# Designing an antibody Fv against a DtxR-family repressor

An arginine stands out at this site, projecting from a helix beside a patch of isoleucine and leucine side chains. The target is a bacterial iron (metal)-dependent repressor of the DtxR family, or possibly one domain of it.

Target sequence: MRLIDLPNKEWHSIERLEGPEEDCRRLLDLGLTPGEEIAIVQIAPLGDPLVVSIRGTRLALRRREASWICVQ

Starting Fv: VH: QVQLKQSGPGLVQPSQSLSITCTVSGFSLTDNNVHWVRQSPGKGLEWLGVIAYNGETYYNTPFTSRLSINKDNSKSQVFFKMNSLQSNDTAIYYCARQANPFVITFDYWGQGTLVTVSA VL: DILLTQSPVILSVSPGERVSFSCRASQSVDPLLHWYQQRTNGSPRLLIKYASTLESGIPSRFSGSGSGTDFTLSINSVESEDIADYYCQQDLGTPYTFGAGTKLELK

Co-folded model of the target and the binder:
Amino acid sequence: MRLIDLPNKEWHSIERLEGPEEDCRRLLDLGLTPGEEIAIVQIAPLGDPLVVSIRGTRLALRRREASWICVQ
Amino acid sequence: QVQLKQSGPGLVQPSQSLSITCTVSGFSLTDNNVHWVRQSPGKGLEWLGVIAYNGETYYNTPFTSRLSINKDNSKSQVFFKMNSLQSNDTAIYYCARQANPFVITFDYWGQGTLVTVSA
Amino acid sequence: DILLTQSPVILSVSPGERVSFSCRASQSVDPLLHWYQQRTNGSPRLLIKYASTLESGIPSRFSGSGSGTDFTLSINSVESEDIADYYCQQDLGTPYTFGAGTKLELK
């Protein structure tokens, strides 16, 4: 299940990242790791960028980046 | 059940305006974006613009000077108006629901409105 | 604008055959590439999202694959109800664009 397919403002546990290895490594470095809880907390009208909450911090993501995040 | 129902077919004289009403049911316009796409023999499927849940509009660049999209959330209606039509604007015009807030896919479409521009 | 080039223009097949539709993007769009079916006199119907995710209610004989600029829609065993036009669409950025389509017809 991709994070971007789910209702915003709900918390989900990251299961894995799908995507190119280098892009996934960068997302992991930002703290988007399996087992962490994530929620989308703010969106632009066309969904790009979006703001996620993880580990008590907020990160701005592009839709393409967020599309790589799979949740439980 | 999600539905988008469009006003009927239109014959438009050159340089006149086109108006189409898209009446939606099964979802709220305060929570969903509605897009307009046309289909013509010459250009195929062509994205025209969107009215977002918050009322902001975004138009494909060639149409910015003559396209206006508005809505009435309480009546569940989206209004499409395009001015200065020419023969190459002959197409089937669709309204379509954006499936989720983050990915621009169209999971439900109106039945289409055939618009013919003749002399 | 991101150009999506679909090939071939027409696919002619017999029922039960496997068929593949190609979509090539003018720049990398993965995974933001989606597929639609449009039957004669019908509105487009979403089949595949994110290059490979089957939309709910779509038969499992449909599948999608690809990354970067090259994407494929496949029907494992064509049925008569699959006779339609097929379009790819990208949403990486505005304007959102569609391919010109591939027509699937019976021999």

All structures and binding effects here are computed, and none is measured. Numbering runs sequentially along each chain, without an antibody scheme. Binder residues are marked heavy or light, and unmarked residues, such as that arginine, Arg63, are the target's.

## Variant 1

The swaps are heavy Y58R, light K49L and light Y96F. Heavy Tyr58 rests on Leu46, light Lys49 in the framework pairs with Asp5, and light Tyr96 grazes Leu46 and Arg63.

With these installed, the binder is predicted to prove inferior, so the starting design remains the current lead. Heavy Arg58 still meets Leu46, but light Leu49 cannot replace the salt bridge to Asp5, a plausible cost.

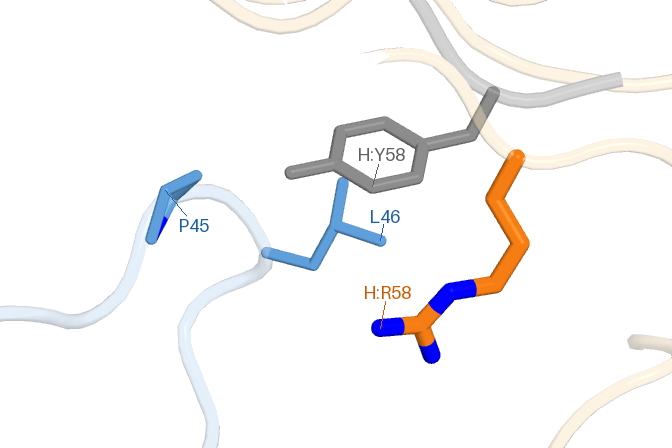
Heavy Y58R beside Pro45 and Leu46, with the old side chain gray, the new one orange and target residues blue. The close-ups each come from a single predicted structure, whose polar contacts are dashed; only those that persist from model to model count as bonds in the text.

## Variant 2

Heavy F102L in CDR-H3 joins light P31S and L32F in CDR-L1. Heavy Phe102 lies against Ile4, Ile40 and Ile43, light Pro31 against Ser67, and light Leu32 against Arg64.

The prediction is a better binder, and all three swaps carry forward. Heavy Leu102 contacts Ile4, Pro7, Ile43, Gly47, Leu50 and Arg63, keeping its main-chain hydrogen bond to Arg63. Light Phe32 spans Ile4, Arg63, Arg64 and Ser67, while light Ser31 makes no lasting contact. A branched side chain may suit the hydrophobic patch, and a flat ring the helix face.

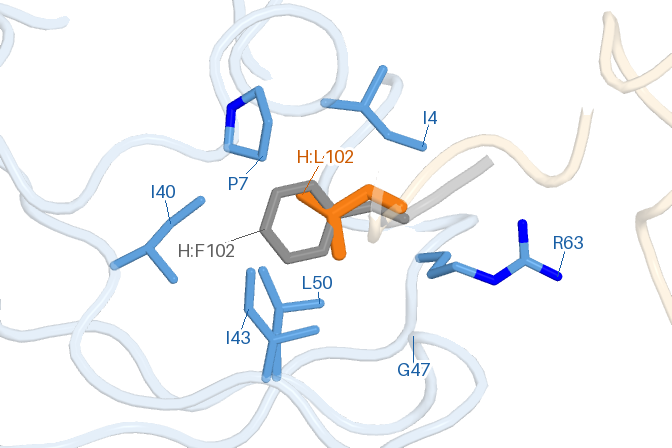
Heavy F102L among Ile4, Ile40, Ile43, Leu50 and Arg63.

## Variant 3

The heavy chain takes N33R, N100L and L102M. Heavy Asn33 hydrogen-bonds to the Pro45 backbone, heavy Asn100 brushes Ile4, Asp5 and Pro7, and heavy Leu102 occupies the hydrophobic patch.

The predicted effect is a far looser hold, and the current lead stays. Heavy Arg33 keeps the hydrogen bond, heavy Leu100 has no stable partner, and heavy Met102 trades Pro7 and Gly47 for Ile40. CDR-H3 may sit less snugly, though that hardly explains so large a drop.

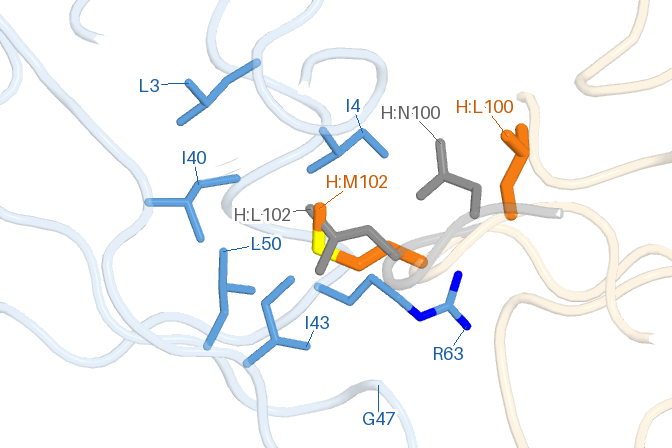
Heavy L102M and N100L with Ile4, Ile40, Ile43 and Arg63.

## Variant 4

Heavy Y58A removes a CDR-H2 ring that covers Pro45 and Leu46. Heavy N100E puts an acid where asparagine skims Ile4, Asp5 and Pro7.

With both in place, the binder is expected to be inferior, and neither is kept. Heavy Ala58 reaches only Leu46, and heavy Glu100 holds no contact. Repulsion from nearby Asp5 may contribute.

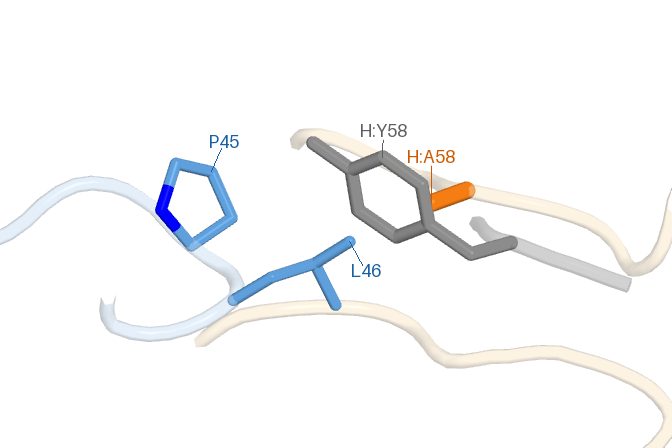
Heavy Y58A next to Pro45 and Leu46.

## Variant 5

Heavy V50R, Y58L and I104W all border Leu46. Heavy Val50 grazes it, heavy Tyr58 covers it and Pro45, and heavy Ile104 lightly touches it and Arg63.

This is modelled as a far worse binder and is dropped. No reliable bound arrangement emerges, so crowding of Leu46 by the bulky arginine and tryptophan is only a guess.

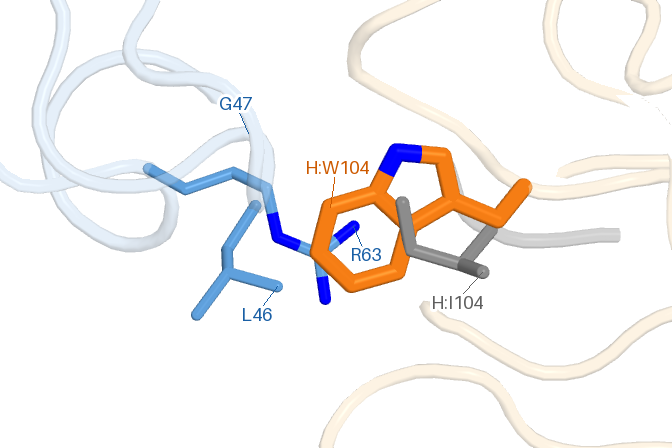
Heavy I104W near Leu46, Gly47 and Arg63.

## Variant 6

Heavy Y58L, heavy L102H and light F32W replace, respectively, the ring on Pro45 and Leu46, the leucine in the hydrophobic patch and the ring on the helix face.

The computed hold is far looser, leaving the current lead unchanged. The Fv cannot be placed on the target with confidence. Polar histidine may suit the patch poorly, and tryptophan may be too large for the space beside the helix.

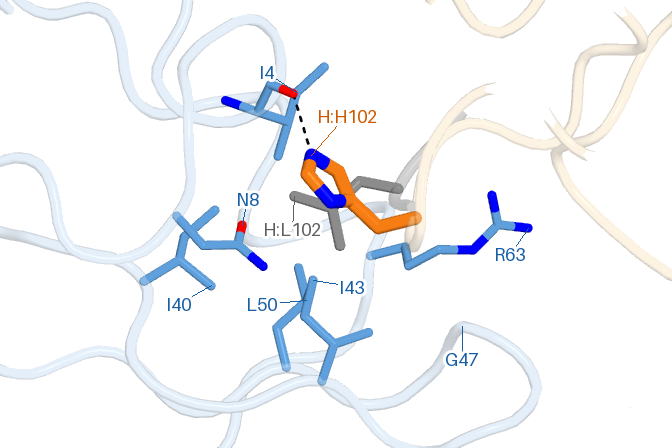
Heavy L102H with Ile4, Ile43, Leu50 and Arg63.

## Variant 7

Heavy Y58E and L102V come with light D30I. The old heavy residues cover the Pro45 loop and the hydrophobic patch, while light Asp30 forms a salt bridge with Arg64.

So altered, the binder is predicted to prove far inferior and is set aside. Heavy Glu58 scarcely reaches Leu46, heavy Val102 gives up Pro7 and Gly47, and light Ile30 touches Arg64 without pairing with its charge. An acid beside a nonpolar loop and a shorter side chain in the patch could both hurt.

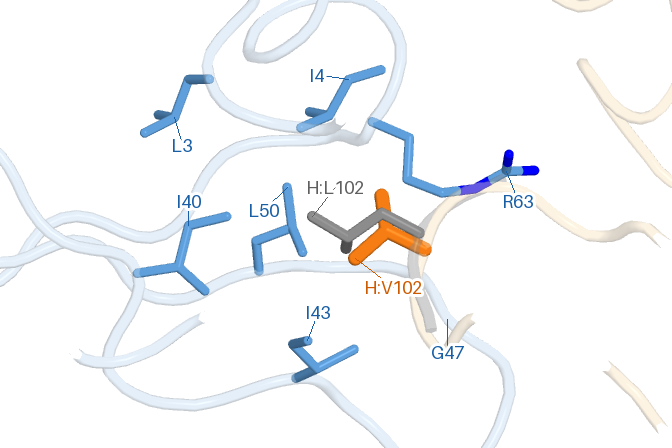
Heavy L102V facing Ile4, Ile43, Gly47 and Leu50.

## Variant 8

Heavy Y58F, N100F and I104F each introduce phenylalanine. Heavy Tyr58 lies on Pro45 and Leu46, whereas heavy Asn100 only skirts the Asp5 region and heavy Ile104 skirts Leu46 and Arg63.

The forecast is a worse binder, so nothing carries forward. Heavy Phe58 keeps both partners, heavy Phe100 meets Asp5, Leu6 and Pro7, and heavy Phe104 meets Leu46, Gly47 and Arg63. However, heavy Pro101 loses Pro7 and Ile43, and heavy Leu102 loses Pro7. The added rings may lever the tip of CDR-H3 out of position.

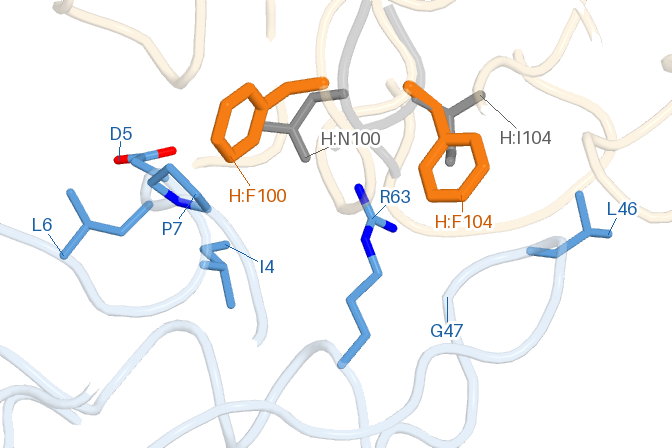
Heavy N100F and I104F with Asp5, Pro7, Leu46 and Arg63.

## Variant 9

The swaps are heavy Y58V, light Y50F and light T94M. Heavy Tyr58 covers Pro45 and Leu46, and light Thr94 grazes Leu46. Light Tyr50 in CDR-L2 contacts Arg2, Ile4 and Ser67, hydrogen-bonding to the last.

The predicted hold is about the same, and the current lead stands. Heavy Val58 retains only Leu46, light Phe50 retains only Ile4, and light Met94 stays peripheral. Neither the ring at heavy 58 nor the hydroxyl at light 50 seems essential, unless effects cancel.

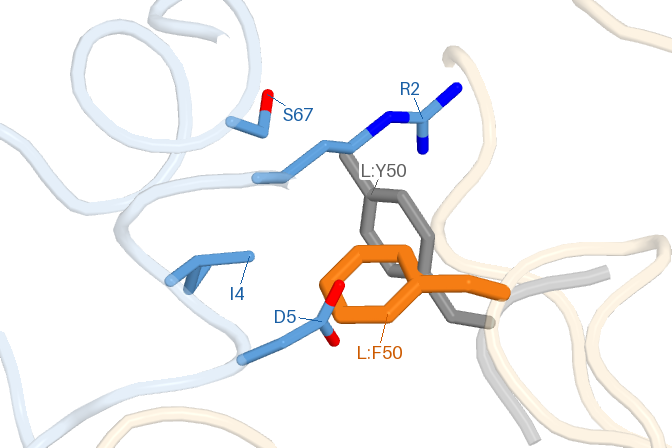
Light Y50F beside Arg2, Ile4, Asp5 and Ser67.

## Variant 10

The light chain takes S31K, D91G and L92D. Light Ser31 has no settled contact. In CDR-L3, light Asp91 forms a salt bridge with Arg63, and light Leu92 leans on Arg64.

With these installed, an inferior binder is predicted, and the variant is dropped. Both CDR-L3 positions keep their main-chain hydrogen bonds to Arg63, and light Asp92 pairs with Arg64, while light Lys31 finds no partner. Losing the charge pair with Arg63, or glycine's added flexibility, probably outweighs the new bridge.

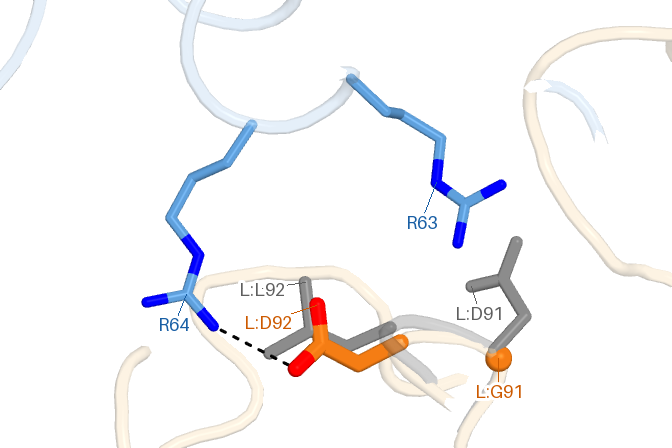
Light L92D and D91G opposite Arg63 and Arg64.

## Variant 11

Heavy N33I accompanies light D30Y and T53Y. Heavy Asn33 in CDR-H1 bonds to the Pro45 backbone, light Asp30 pairs with Arg64, and light Thr53 brushes Arg2.

The calculation marks this as a worse binder, and the current lead remains. Light Tyr30 lies against Arg64 and Trp68, and light Tyr53 against Arg2. Heavy Ile33 disengages, its side chain unable to hydrogen-bond, and heavy Tyr53 slips off Pro45. A poorer grip on that loop is a likely cause.

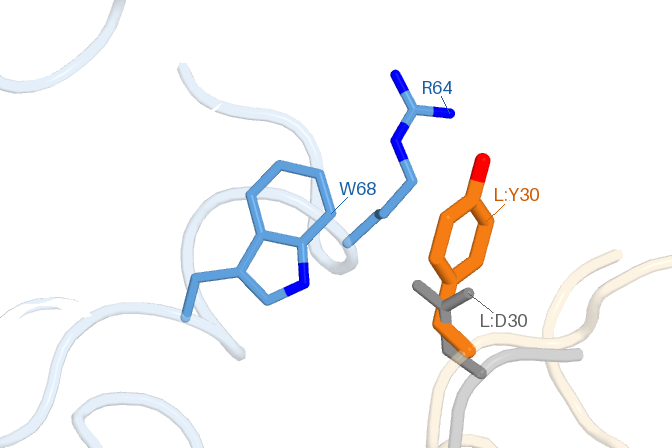
Light D30Y beside Arg64 and Trp68.

## Variant 12

Heavy Y53N and N100D join light F32L. Heavy Tyr53 bonds to the Ile43 backbone and rests on Pro45, heavy Asn100 skims the Asp5 region, and light Phe32 covers Ile4 and the helix face.

The expected effect is a much looser hold, so the swaps are discarded. Neither new heavy residue keeps a contact, and light Leu32 only grazes Ile4. Removing rings on both sides of the patch probably sacrifices too much packing.

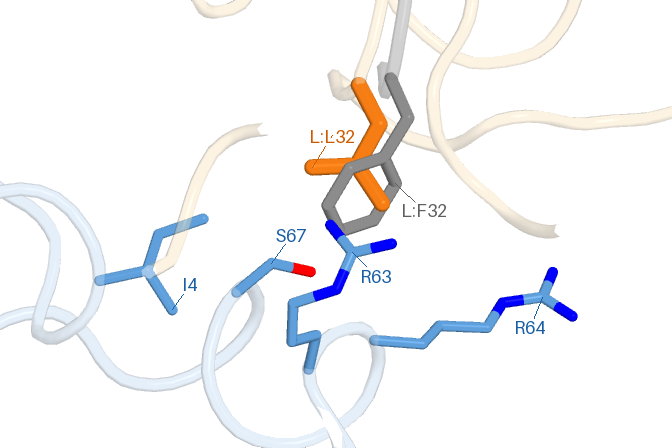
Light F32L with Ile4, Arg63, Arg64 and Ser67.

## Variant 13

Heavy D31S and V103I come with light D30S. Heavy Asp31 has no regular partner, heavy Val103 touches Ile4, and light Asp30 pairs with Arg64.

With all three installed, the binder is predicted to prove superior and becomes the current lead. Heavy Ser31 stays unengaged, heavy Ile103 still touches Ile4, and light Ser30 hardly reaches Arg64. The contacts do not explain the gain, but they suggest that this salt bridge is dispensable.

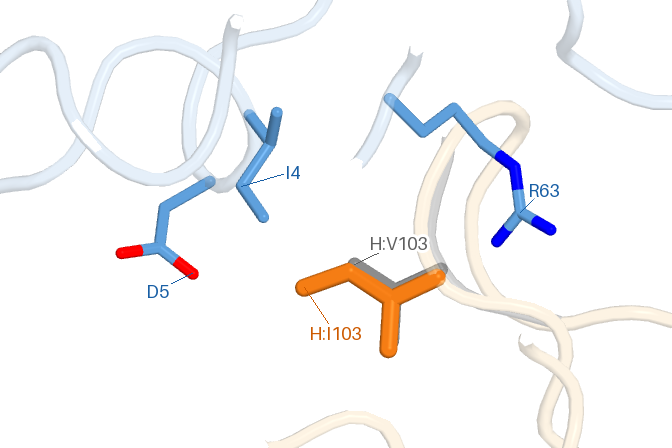
Heavy V103I near Ile4, Asp5 and Arg63.

## Variant 14

Heavy N33H, Y53R and Y58N surround one target loop. Heavy Asn33 and heavy Tyr53 bond to its backbone at Pro45 and Ile43, and heavy Tyr58 covers Pro45 and Leu46.

The prediction reads as a far worse binder, and none is retained. Its placement is too uncertain to assign contacts. Replacing the loop's main partners together may remove both hydrogen bonds and nonpolar cover.

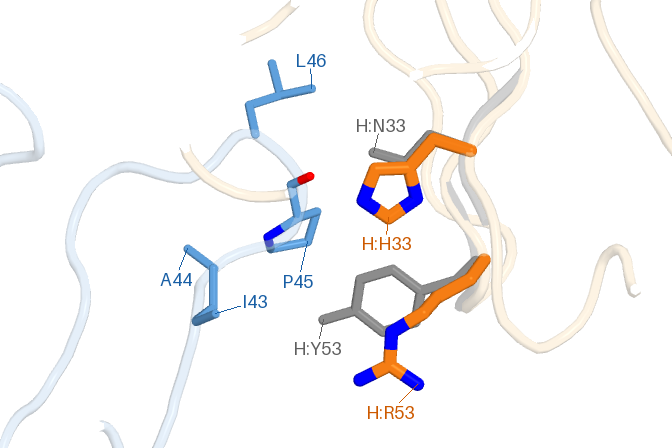
Heavy N33H and Y53R, laid onto the earlier design's pose, with Ile43, Ala44, Pro45 and Leu46.

## Variant 15

Heavy L102F, heavy I103V and light F32L restore starting residues. Heavy Leu102 sits in the patch, heavy Ile103 on Ile4, and light Phe32 across the helix face.

The modelled hold is far looser, and the current lead is kept. No trustworthy complex results, although the outcome fits the idea that heavy Leu102, light Phe32 or both drive the gain in variant 2.

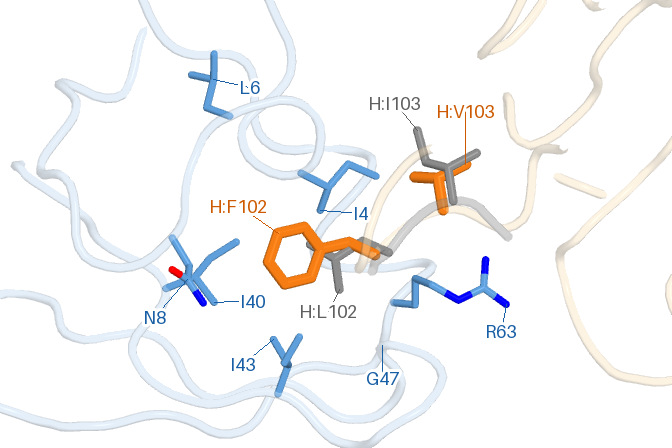
Heavy L102F and I103V with Ile4, Ile40, Ile43 and Arg63.

## Variant 16

Heavy A99P alters a CDR-H3 residue with no persistent target contact. Light L92D replaces a leucine whose main chain bonds to Arg63.

With this pair, the binder is expected to be superior, and both carry forward. Light Asp92 forms a salt bridge with Arg64, and unlike in variant 10, light Asp91 remains to pair with Arg63. Heavy Pro99 stays off the target but may stiffen its loop, where heavy Asn100 now rests on Pro7. Either swap could be responsible.

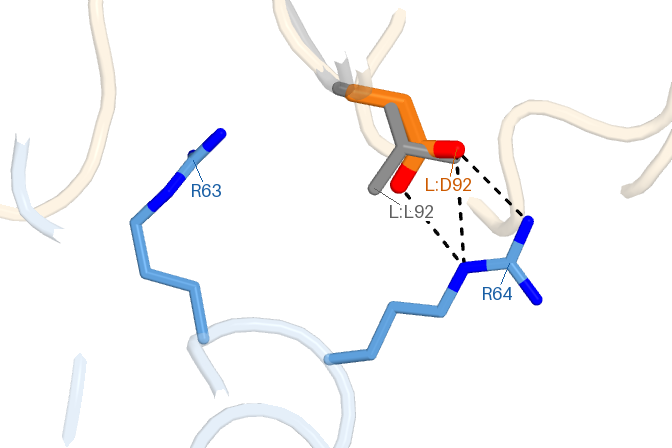
Light L92D facing Arg63 and Arg64.

## Variant 17

Heavy E56T and Y58I accompany light F32Y. Heavy Glu56 grazes Pro45, heavy Tyr58 covers Pro45 and Leu46, and light Phe32 spans Ile4, Arg63, Arg64 and Ser67.

This computes as a far worse binder and is not adopted. Heavy Thr56 settles on Pro45, while heavy Ile58 keeps only Leu46. Light Tyr32 touches Arg63 and bonds to its backbone but loses the other partners, suggesting that accommodating the hydroxyl displaces the ring.

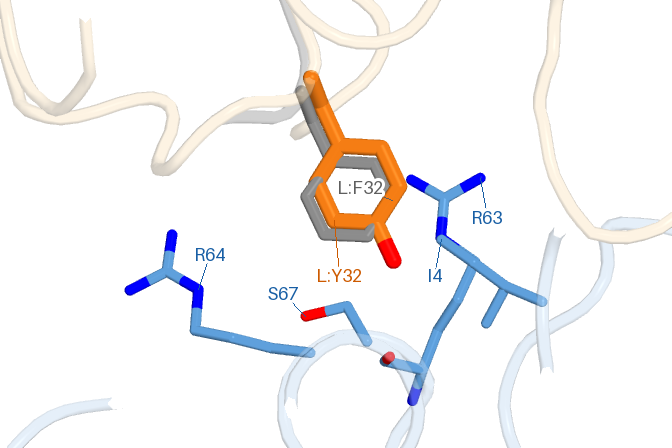
Light F32Y with Ile4, Arg63, Arg64 and Ser67.

## The resulting design

Variant 16 is the best overall and is predicted to bind far better than the start. It carries heavy D31S, A99P, F102L and V103I, with light D30S, P31S, L32F and L92D.

Final Fv: VH: QVQLKQSGPGLVQPSQSLSITCTVSGFSLTSNNVHWVRQSPGKGLEWLGVIAYNGETYYNTPFTSRLSINKDNSKSQVFFKMNSLQSNDTAIYYCARQPNPLIITFDYWGQGTLVTVSA VL: DILLTQSPVILSVSPGERVSFSCRASQSVSSFLHWYQQRTNGSPRLLIKYASTLESGIPSRFSGSGSGTDFTLSINSVESEDIADYYCQQDDGTPYTFGAGTKLELK

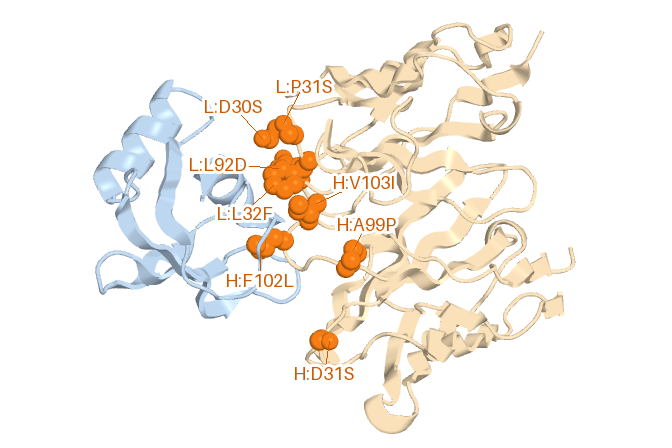
The whole final complex, with the target pale blue, the binder pale orange and side chains that differ from the start as orange spheres.

## What this target wants

The predictions favor a nonpolar center. Leucine at heavy 102 fits among Ile4, Ile43 and Leu50, isoleucine at heavy 103 adjoins Ile4, and phenylalanine at light 32 covers the helix face. Beside them, aspartates at light 91 and 92 pair with Arg63 and Arg64. The loop from Ile43 to Leu46 appears to want backbone hydrogen bonds from heavy Asn33 and heavy Tyr53, plus nonpolar cover from heavy 58, where valine seems tolerated in place of tyrosine.

Because the swaps come in groups, individual preferences remain inferences. The predictions disfavor combinations that replace heavy Leu102 or light Phe32, even with similar residues, or that remove light Asp91. They also weigh against stripping the loop's hydrogen bonds, putting acids or large nonpolar groups at heavy 100, and adding rings at heavy 104, even where the added bulk makes new contacts.